The target is a DUF371 domain-containing protein from a Nitrososphaerales archaeon.

Target sequence: MKVLDTIDFFGHHLIKATHKTTLEVTKEEGLSPRGDCIIGVRANKSCWDLDSRLKMLMANEIPVRNTIQVNDLSFNINAMGNPSLMLTDKRDVVIRKSDYICPRTLAIRSNKAAIDMPRLMILMLKRNDAKGIMSISVDQNLKPSSPIKGTNMQPHTS

Starting minibinder sequence: MGQRFTREADLAAYVREQARELMREGIGTDEIELRLYAELKPRTDFGLLTLAEIIQSVVKEAQQ

Predicted complex (target, then binder):
């Protein structure tokens, strides 16, 4: 696994991290109505700011790993890229268990969401001066996929 | 029809030429990279990360 980008963020006393299907970091200083998915605020990067290699790779149906680290604790999230990902939002980064894609979506079909983070880690993040890092990693040996065409009856389109 | 790229130097030269052309048309670097990645992905034997790194590096140099 190779780390392609990192996002630094801070805790906030109102972080709940109870959302069952999403996990979010945001550049915003305060929590929004979507606050139960937010695990970090004052992030230094949004989807817009991510490394262009990551943006290129996430345009494929490939595995991606997100690792959240707070002090000596870490939490791994496995999810997928998708050709429809936009990565254009200028405030937020959202990881989703579902297939829903909008400009804020970094990855879909996640195996974890905010509720799955260890409660000790969330307790640490309830301090406004707590620091966290999200690392975004891919397999460095990813190959171009070759579609299987032996049984496909649809004609090719240009 | 586009040729298949098997050598990094040939790929880099192609990316450089195409990127400069698109920059002259006023297209931003993020869009240039995504367009070239989509075009070149089926035309190379390189791994996806290697392709992305070559495109990023060459487009960054051409921006200078």
């Amino acid at each position: 696994m190779k780390v392609l980008d990192t996002i630094d963020f801070f805790g906030h006393h109102l972080i709940k991290a109870t959302h069952k299907t999403t996990l979010e970091v945001t550049k915003e200083e305060g929590l929004s109505p979507r606050g139960d998915c937010i695990i970090g605020v004052r992030a230094n990067k949004s989807c817009w700011d991510l490394d262009s290699r990551l943006k290129m790779l996430m345009a494929n149906e490939i595995p991606v790993r997100n690792t959240i680290q707070v002090n000596d604790l870490s939490f791994n999230i496995n999810a997928m890229g998708n050709p429809s990902l936009m990565l254009t939002d200028k405030r937020d980064v959202v990881i989703r268990k579902s297939d829903y894609i909008c400009p804020r979506t970094l990855a879909i079909r996640s195996n974890k969401a905010a509720i799955d983070m260890p409660r000790l880690m969330i307790l640490m993040l309830k301090r406004n001066d707590a620091k966290g890092i999200m690392s975004i990693s891919v397999d460095q040996n990813l190959k171009p996929s070759s579609p299987i065409k032996g049984t496909n009856m649809q004609p090719h389109t240009s | 029809m586009g040729q298949r790229f098997t050598r990094e130097a040939d790929l880099a030269a192609y990316v450089r030429e195409q990127a400069r052309e698109l920059m002259r048309e006023g297209i931003g670097t993020d869009e240039i990279e995504l367009r070239l990645y989509a075009e070149l992905k089926p035309r190379t034997d390189f791994g996806l990360l290697t392709l992305a790194e070559i495109i990023q590096s060459v487009v960054k140099e051409a921006q200078q």

All structures and binding outcomes here are computed predictions, not measurements.

The first variant is Y37R+I55K. Binder Tyr37, in helix 2, and Ile55, in helix 3, both rest against target Met56, and the tyrosine also hydrogen-bonds to target Asn60. Is binding better after these mutations, or not?

Result: It is predicted to be worse, and the starting design remains the parent. The variant has no reliably modelled position on the target. Two charged side chains probably make a poor surround for a nonpolar methionine, though neither mutation is tested alone.

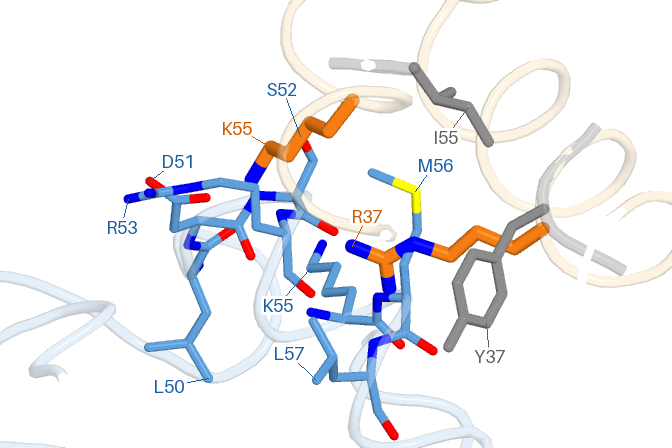
Y37R+I55K overlaid on the parent's pose near target Lys55, Met56 and Leu57, with old side chains gray, new ones orange and target residues blue. These views use one predicted model apiece and draw its polar contacts as dashes; the discussion ignores those that don't recur across predictions.

Binder Asp30, in helix 2, forms a salt bridge with target Lys55, while Leu49, in helix 3, lies against target Leu4, Leu57 and Gln140. Does binding rise after D30N+L49N?

Result: No, predicted binding falls, and the docking becomes uncertain. The cause could be the lost charge pair, a polar amide facing the target's leucines, or both.

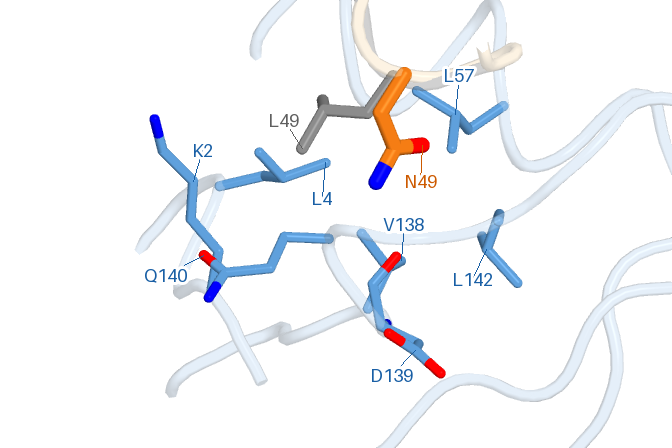
L49N overlaid on the parent's pose, beside target Leu4, Leu57 and Gln140.

In helix 3, binder Ala52 sits against target Arg53 and Met56, and binder Ile55 touches the same methionine. If A52I+I55L were made, would binding suffer?

Result: Yes, binding is expected to suffer. No dependable complex emerges. Both mutations keep their sites nonpolar, so shape is the likelier problem: isoleucine may crowd the alanine's space, or leucine may fit less well at position 55.

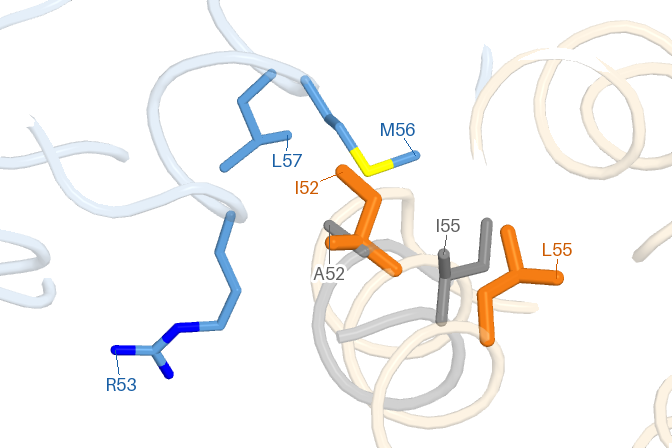
A52I+I55L with target Arg53, Met56 and Leu57.

Binder Glu53, in helix 3, makes salt bridges with target Lys2 and Arg53 and also lies along that arginine. How does E53Q stack up against the parent on binding?

Result: It falls behind in the prediction, with its placement left in doubt. Glutamine keeps nearly the same shape but is neutral, which suggests that the negative charge matters beside these basic residues.

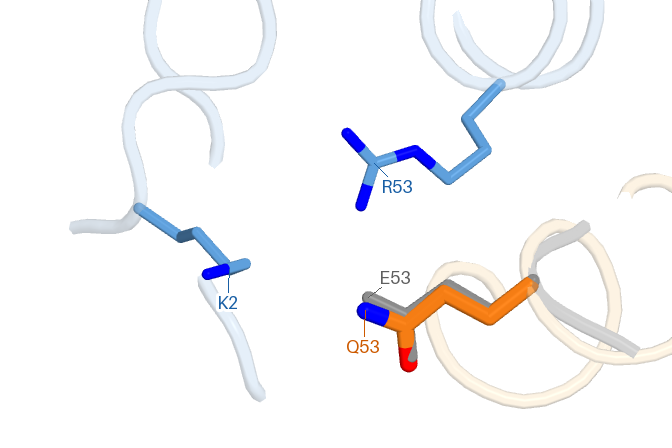
E53Q with target Lys2 and Arg53.

Binder Glu33, in helix 2, hydrogen-bonds to target Ser52 and leans on target Met56. Following E33H, how does binding compare with the parent's?

Result: The variant is predicted to bind worse, and its contacts cannot be assigned reliably. A shorter, stiffer histidine may be unable to reach the serine while also covering the methionine.

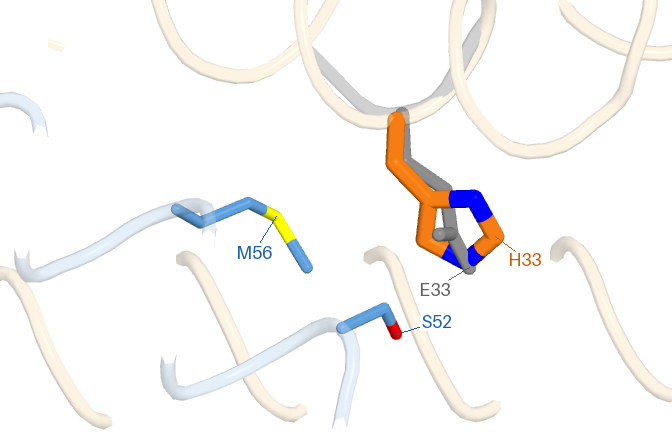
E33H superimposed on the parent's pose, with target Ser52 and Met56.

L49G removes the helix 3 side chain that meets target Leu4, Leu57 and Gln140. Does it hurt binding?

Result: Yes, it hurts predicted binding, and no clear binding arrangement is found. Glycine probably leaves the target's nonpolar patch uncovered, and its flexibility may also loosen the helix.

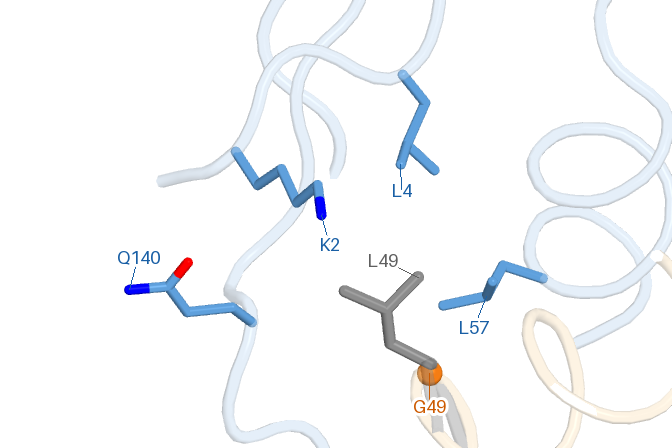
L49G overlaid on the parent's pose, near target Leu4, Leu57 and Gln140.

Binder Leu34 and Tyr37 both touch target Met56 from helix 2, with the tyrosine also bonded to target Asn60. Is binding better after L34V+Y37K, or not?

Result: Not better; predicted binding is about unchanged, and the parent stays. Binder Val34 makes no consistent contact, while Lys37 still lies against target Met56 but lacks the hydrogen bond. Lysine's hydrocarbon stem may stand in for the ring, and the lost contacts seem dispensable in this combination.

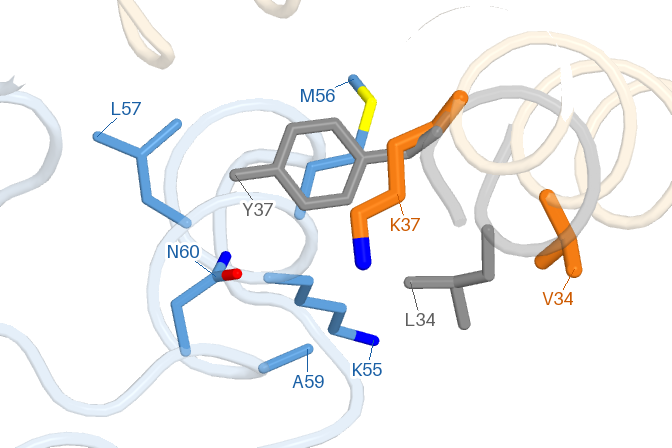
L34V+Y37K with target Met56, Ala59 and Asn60.

L49W puts a large aromatic ring where binder Leu49 contacts target Leu4, Leu57 and Gln140. Does binding rise?

Result: No, computed binding falls, and the binder cannot be placed with confidence. Since glycine also loses here, the site seems to favor a nonpolar side chain of about leucine's size.

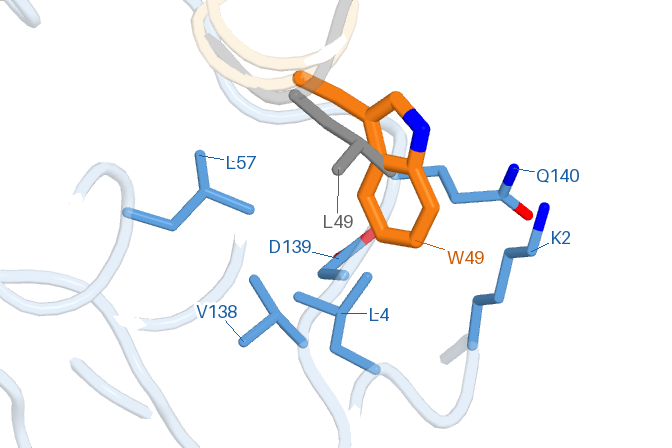
L49W with target Leu4, Leu57, Val138 and Gln140.

Binder Gly28 lies in the loop before helix 2 and has no lasting contact with the target. If G28P were made, would binding suffer?

Result: No, predicted binding improves greatly, and this variant becomes the parent. Pro28 also stays clear of the target. Elsewhere, binder Leu48 gains a contact with target Asn60, and binder Asp30 loses its salt bridge to target Lys55. These shifts do not readily explain so large a gain. Proline may stiffen the loop and help hold the helices in position.

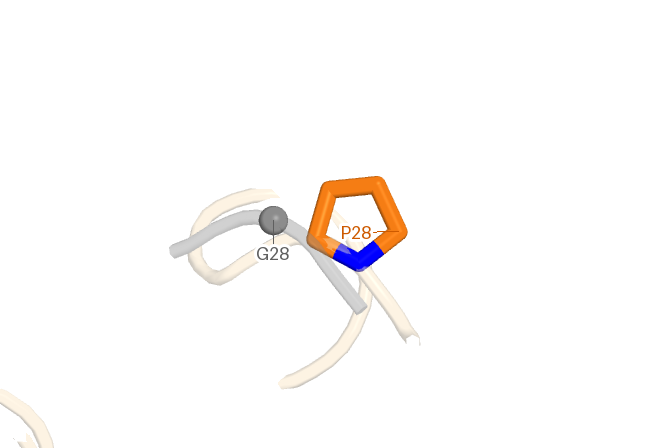
G28P, with no target residue near enough to be drawn.

Binder Pro42, in the loop between helices 2 and 3, makes no regular contact with the target. How does P42K stack up against the new parent?

Result: It is far behind in predicted binding. Lys42 does not engage the target either, and target Asn60 now packs against binder Tyr37 instead of Leu48. That small exchange hardly accounts for the drop, which may come from losing proline's restraint on the loop.

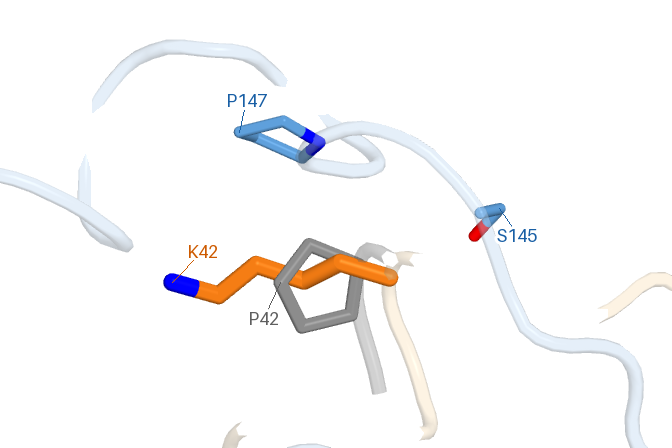
P42K with target Ser145 and Pro147.

E53T shortens and neutralizes the helix 3 glutamate that pairs with target Lys2 and Arg53. Following this mutation, how does binding compare with the parent's?

Result: Modelled binding is worse. Binder Thr53 still touches target Arg53, but the salt bridges are gone. Together with E53Q, this implies that packing alone cannot replace the charge.

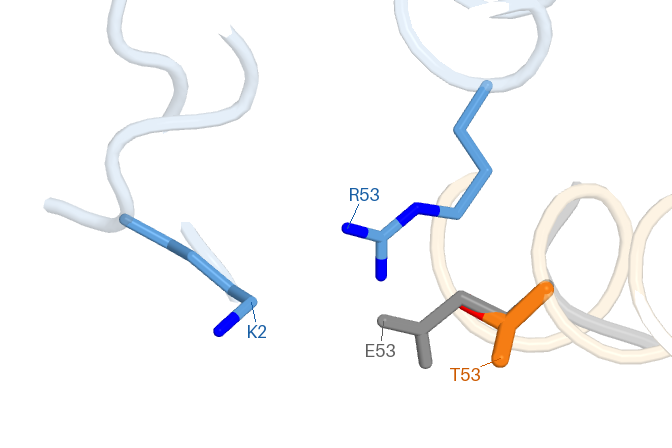
E53T with target Lys2 and Arg53.

Binder Asp45 sits in the loop leading into helix 3, without a persistent target contact. Does D45I hurt binding?

Result: Yes, it hurts predicted binding badly. Ile45 has no stable partner on the target either, so the contacts offer no explanation. A branched, nonpolar residue may disturb a turn that suits a small polar one.

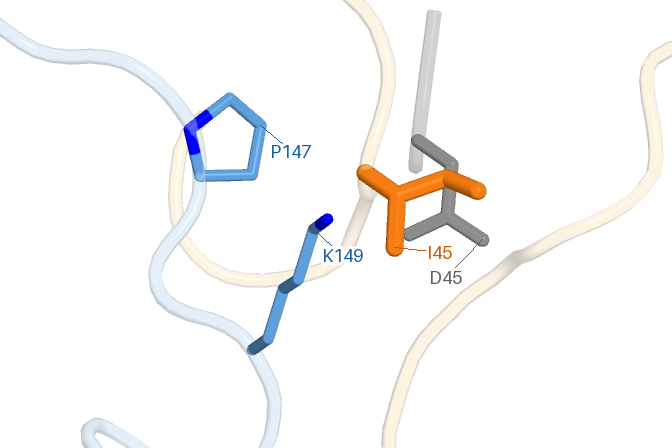
D45I with target Pro147 and Lys149.

Binder Gln56, in helix 3, hydrogen-bonds to target Asp51, Ser52 and Arg53, and rests against the arginine. Is binding better after Q56M, or not?

Result: It is predicted to be much worse, with no trustworthy docking. Methionine has a similar length but lacks the amide that both donates and accepts hydrogen bonds, so a polar anchor is probably lost.

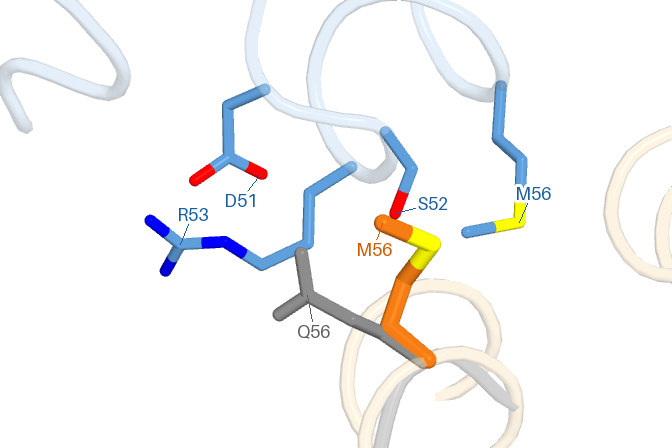
Q56M superimposed on the parent's pose, near target Asp51, Ser52 and Arg53.

D45N returns to binder Asp45, the loop residue with no firm target contact, and removes its charge while keeping its shape. Does binding rise?

Result: No, computed binding stays roughly flat, and the parent keeps its aspartate. Asn45 only grazes target Pro144. Set beside D45I, this suggests that a small polar side chain matters more here than charge does.

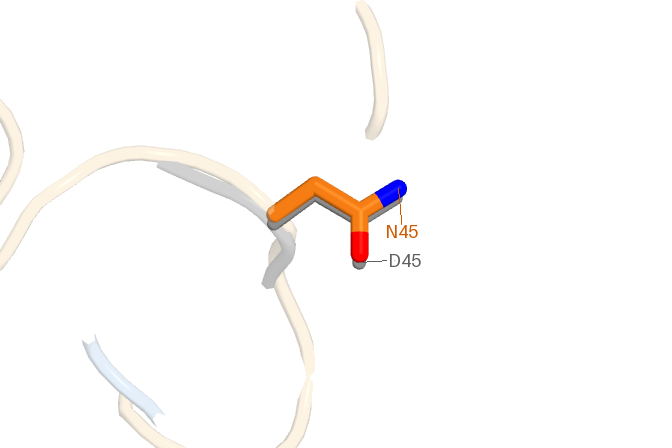
D45N, with no target residue within drawing range.

Binder Ala52 tucks its methyl group against target Arg53 and Met56. If A52F were made, would binding suffer?

Result: Yes, predicted binding suffers severely, and no convincing complex forms. A phenyl ring probably cannot fit where helix 3 approaches the target so closely.

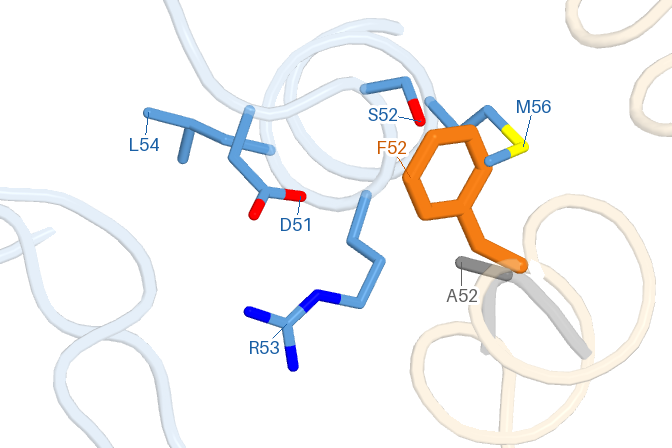
A52F overlaid on the parent's pose, near target Ser52, Arg53 and Met56.

Binder Leu48, in helix 3, nestles against target Asn60, Leu142, Lys143 and Pro144, and shares a backbone hydrogen bond with Leu142. Binder Ala52 meets target Arg53 and Met56. How does L48V+A52L stack up against the parent?

Result: It trails far behind in the prediction, with its position unresolved. Valine may be too short to cover the target's loop, and leucine too bulky at position 52. Their effects cannot be separated, although the loss fits the other enlargements of Ala52.

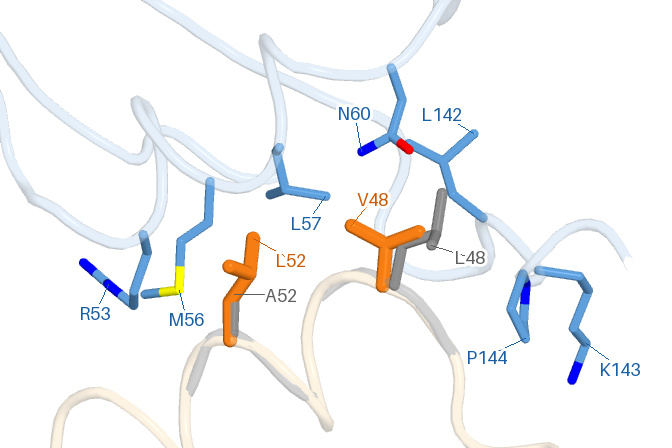
L48V+A52L overlaid on the parent's pose, with target Arg53, Met56, Asn60, Leu142 and Pro144.

Binder Gln3, in a loop near the chain's start, has no steady partner on the target. Binder Asp30, in helix 2, now only brushes target Trp48. Following Q3E+D30Q, how does binding compare with the parent's?

Result: The variant is predicted to bind better, and both mutations join G28P in the parent. Gln30 hydrogen-bonds to target Lys55 and lies against it, while Glu3 remains out of contact. The new contacts may contribute, but neither mutation is tested alone, so the gain belongs to the pair.

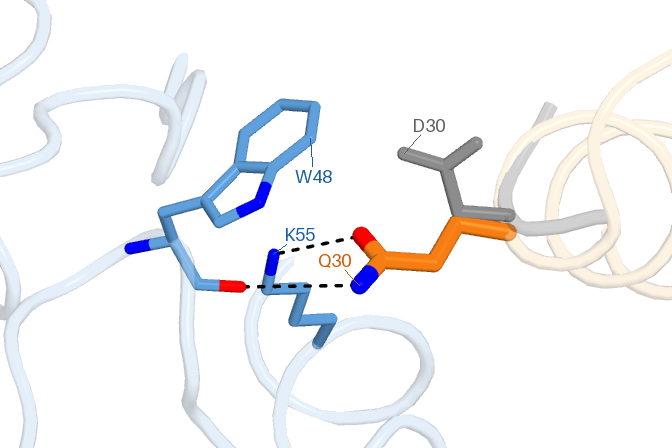
D30Q with target Trp48 and Lys55.

Binder Leu34, in helix 2, presses against target Met56. Does L34M hurt binding?

Result: No, it helps predicted binding, and the mutation is kept. Binder Met34 touches the same target methionine, so no new partner explains the gain. Its flexible, unbranched chain may fit more closely, whereas the shorter valine in L34V+Y37K loses that contact without an evident net cost.

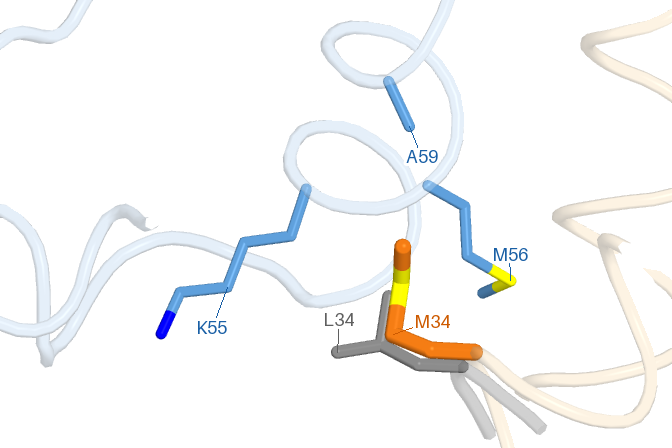
L34M with target Lys55, Met56 and Ala59.

The best design overall is Q3E+G28P+D30Q+L34M. It is predicted to bind far better than the starting design, and its interface is modelled with confidence.

Final sequence: MGERFTREADLAAYVREQARELMREGIPTQEIEMRLYAELKPRTDFGLLTLAEIIQSVVKEAQQ

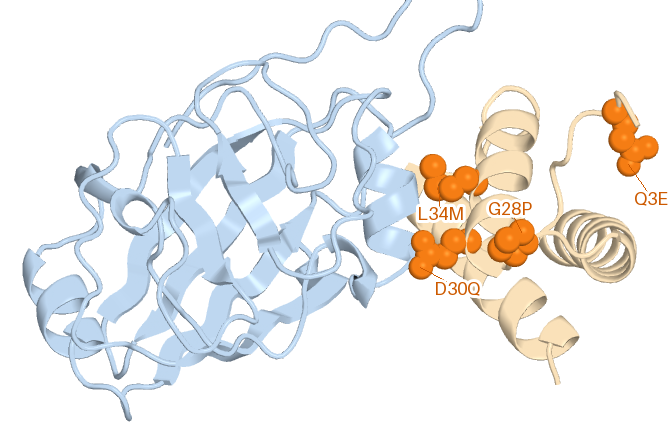
The whole final complex, with the target pale blue, the binder pale orange and side chains that differ from the start as orange spheres.

The predictions favor a binder that surrounds target Met56 with nonpolar surface, supplied here by Met34, Tyr37, Ala52, Ile55 and the stem of Glu33. Binder position 52 does best small, since every variant that enlarges it loses. Leucine suits binder position 48, against the target loop from Leu142 to Pro144, and position 49, against target Leu4 and Gln140, where both glycine and tryptophan fare worse.

Around this core, the predictions favor a negative charge at binder position 53 for target Lys2 and Arg53, and an amide at position 56 for target Asp51, Ser52 and Arg53. Further hydrogen bonds link binder Glu33 to target Ser52, binder Gln30 to target Lys55, and binder Tyr37 and Lys41 to target Asn60.

In the binder's loops, the favored residues are proline at positions 28 and 42 and a small polar one at 45, despite little or no target contact. The changes to avoid, on these predictions, are added bulk at 49 or 52, loss of the charge at 53 or the amide at 56, histidine at 33, and loop mutations that remove a proline or put a branched nonpolar residue at 45.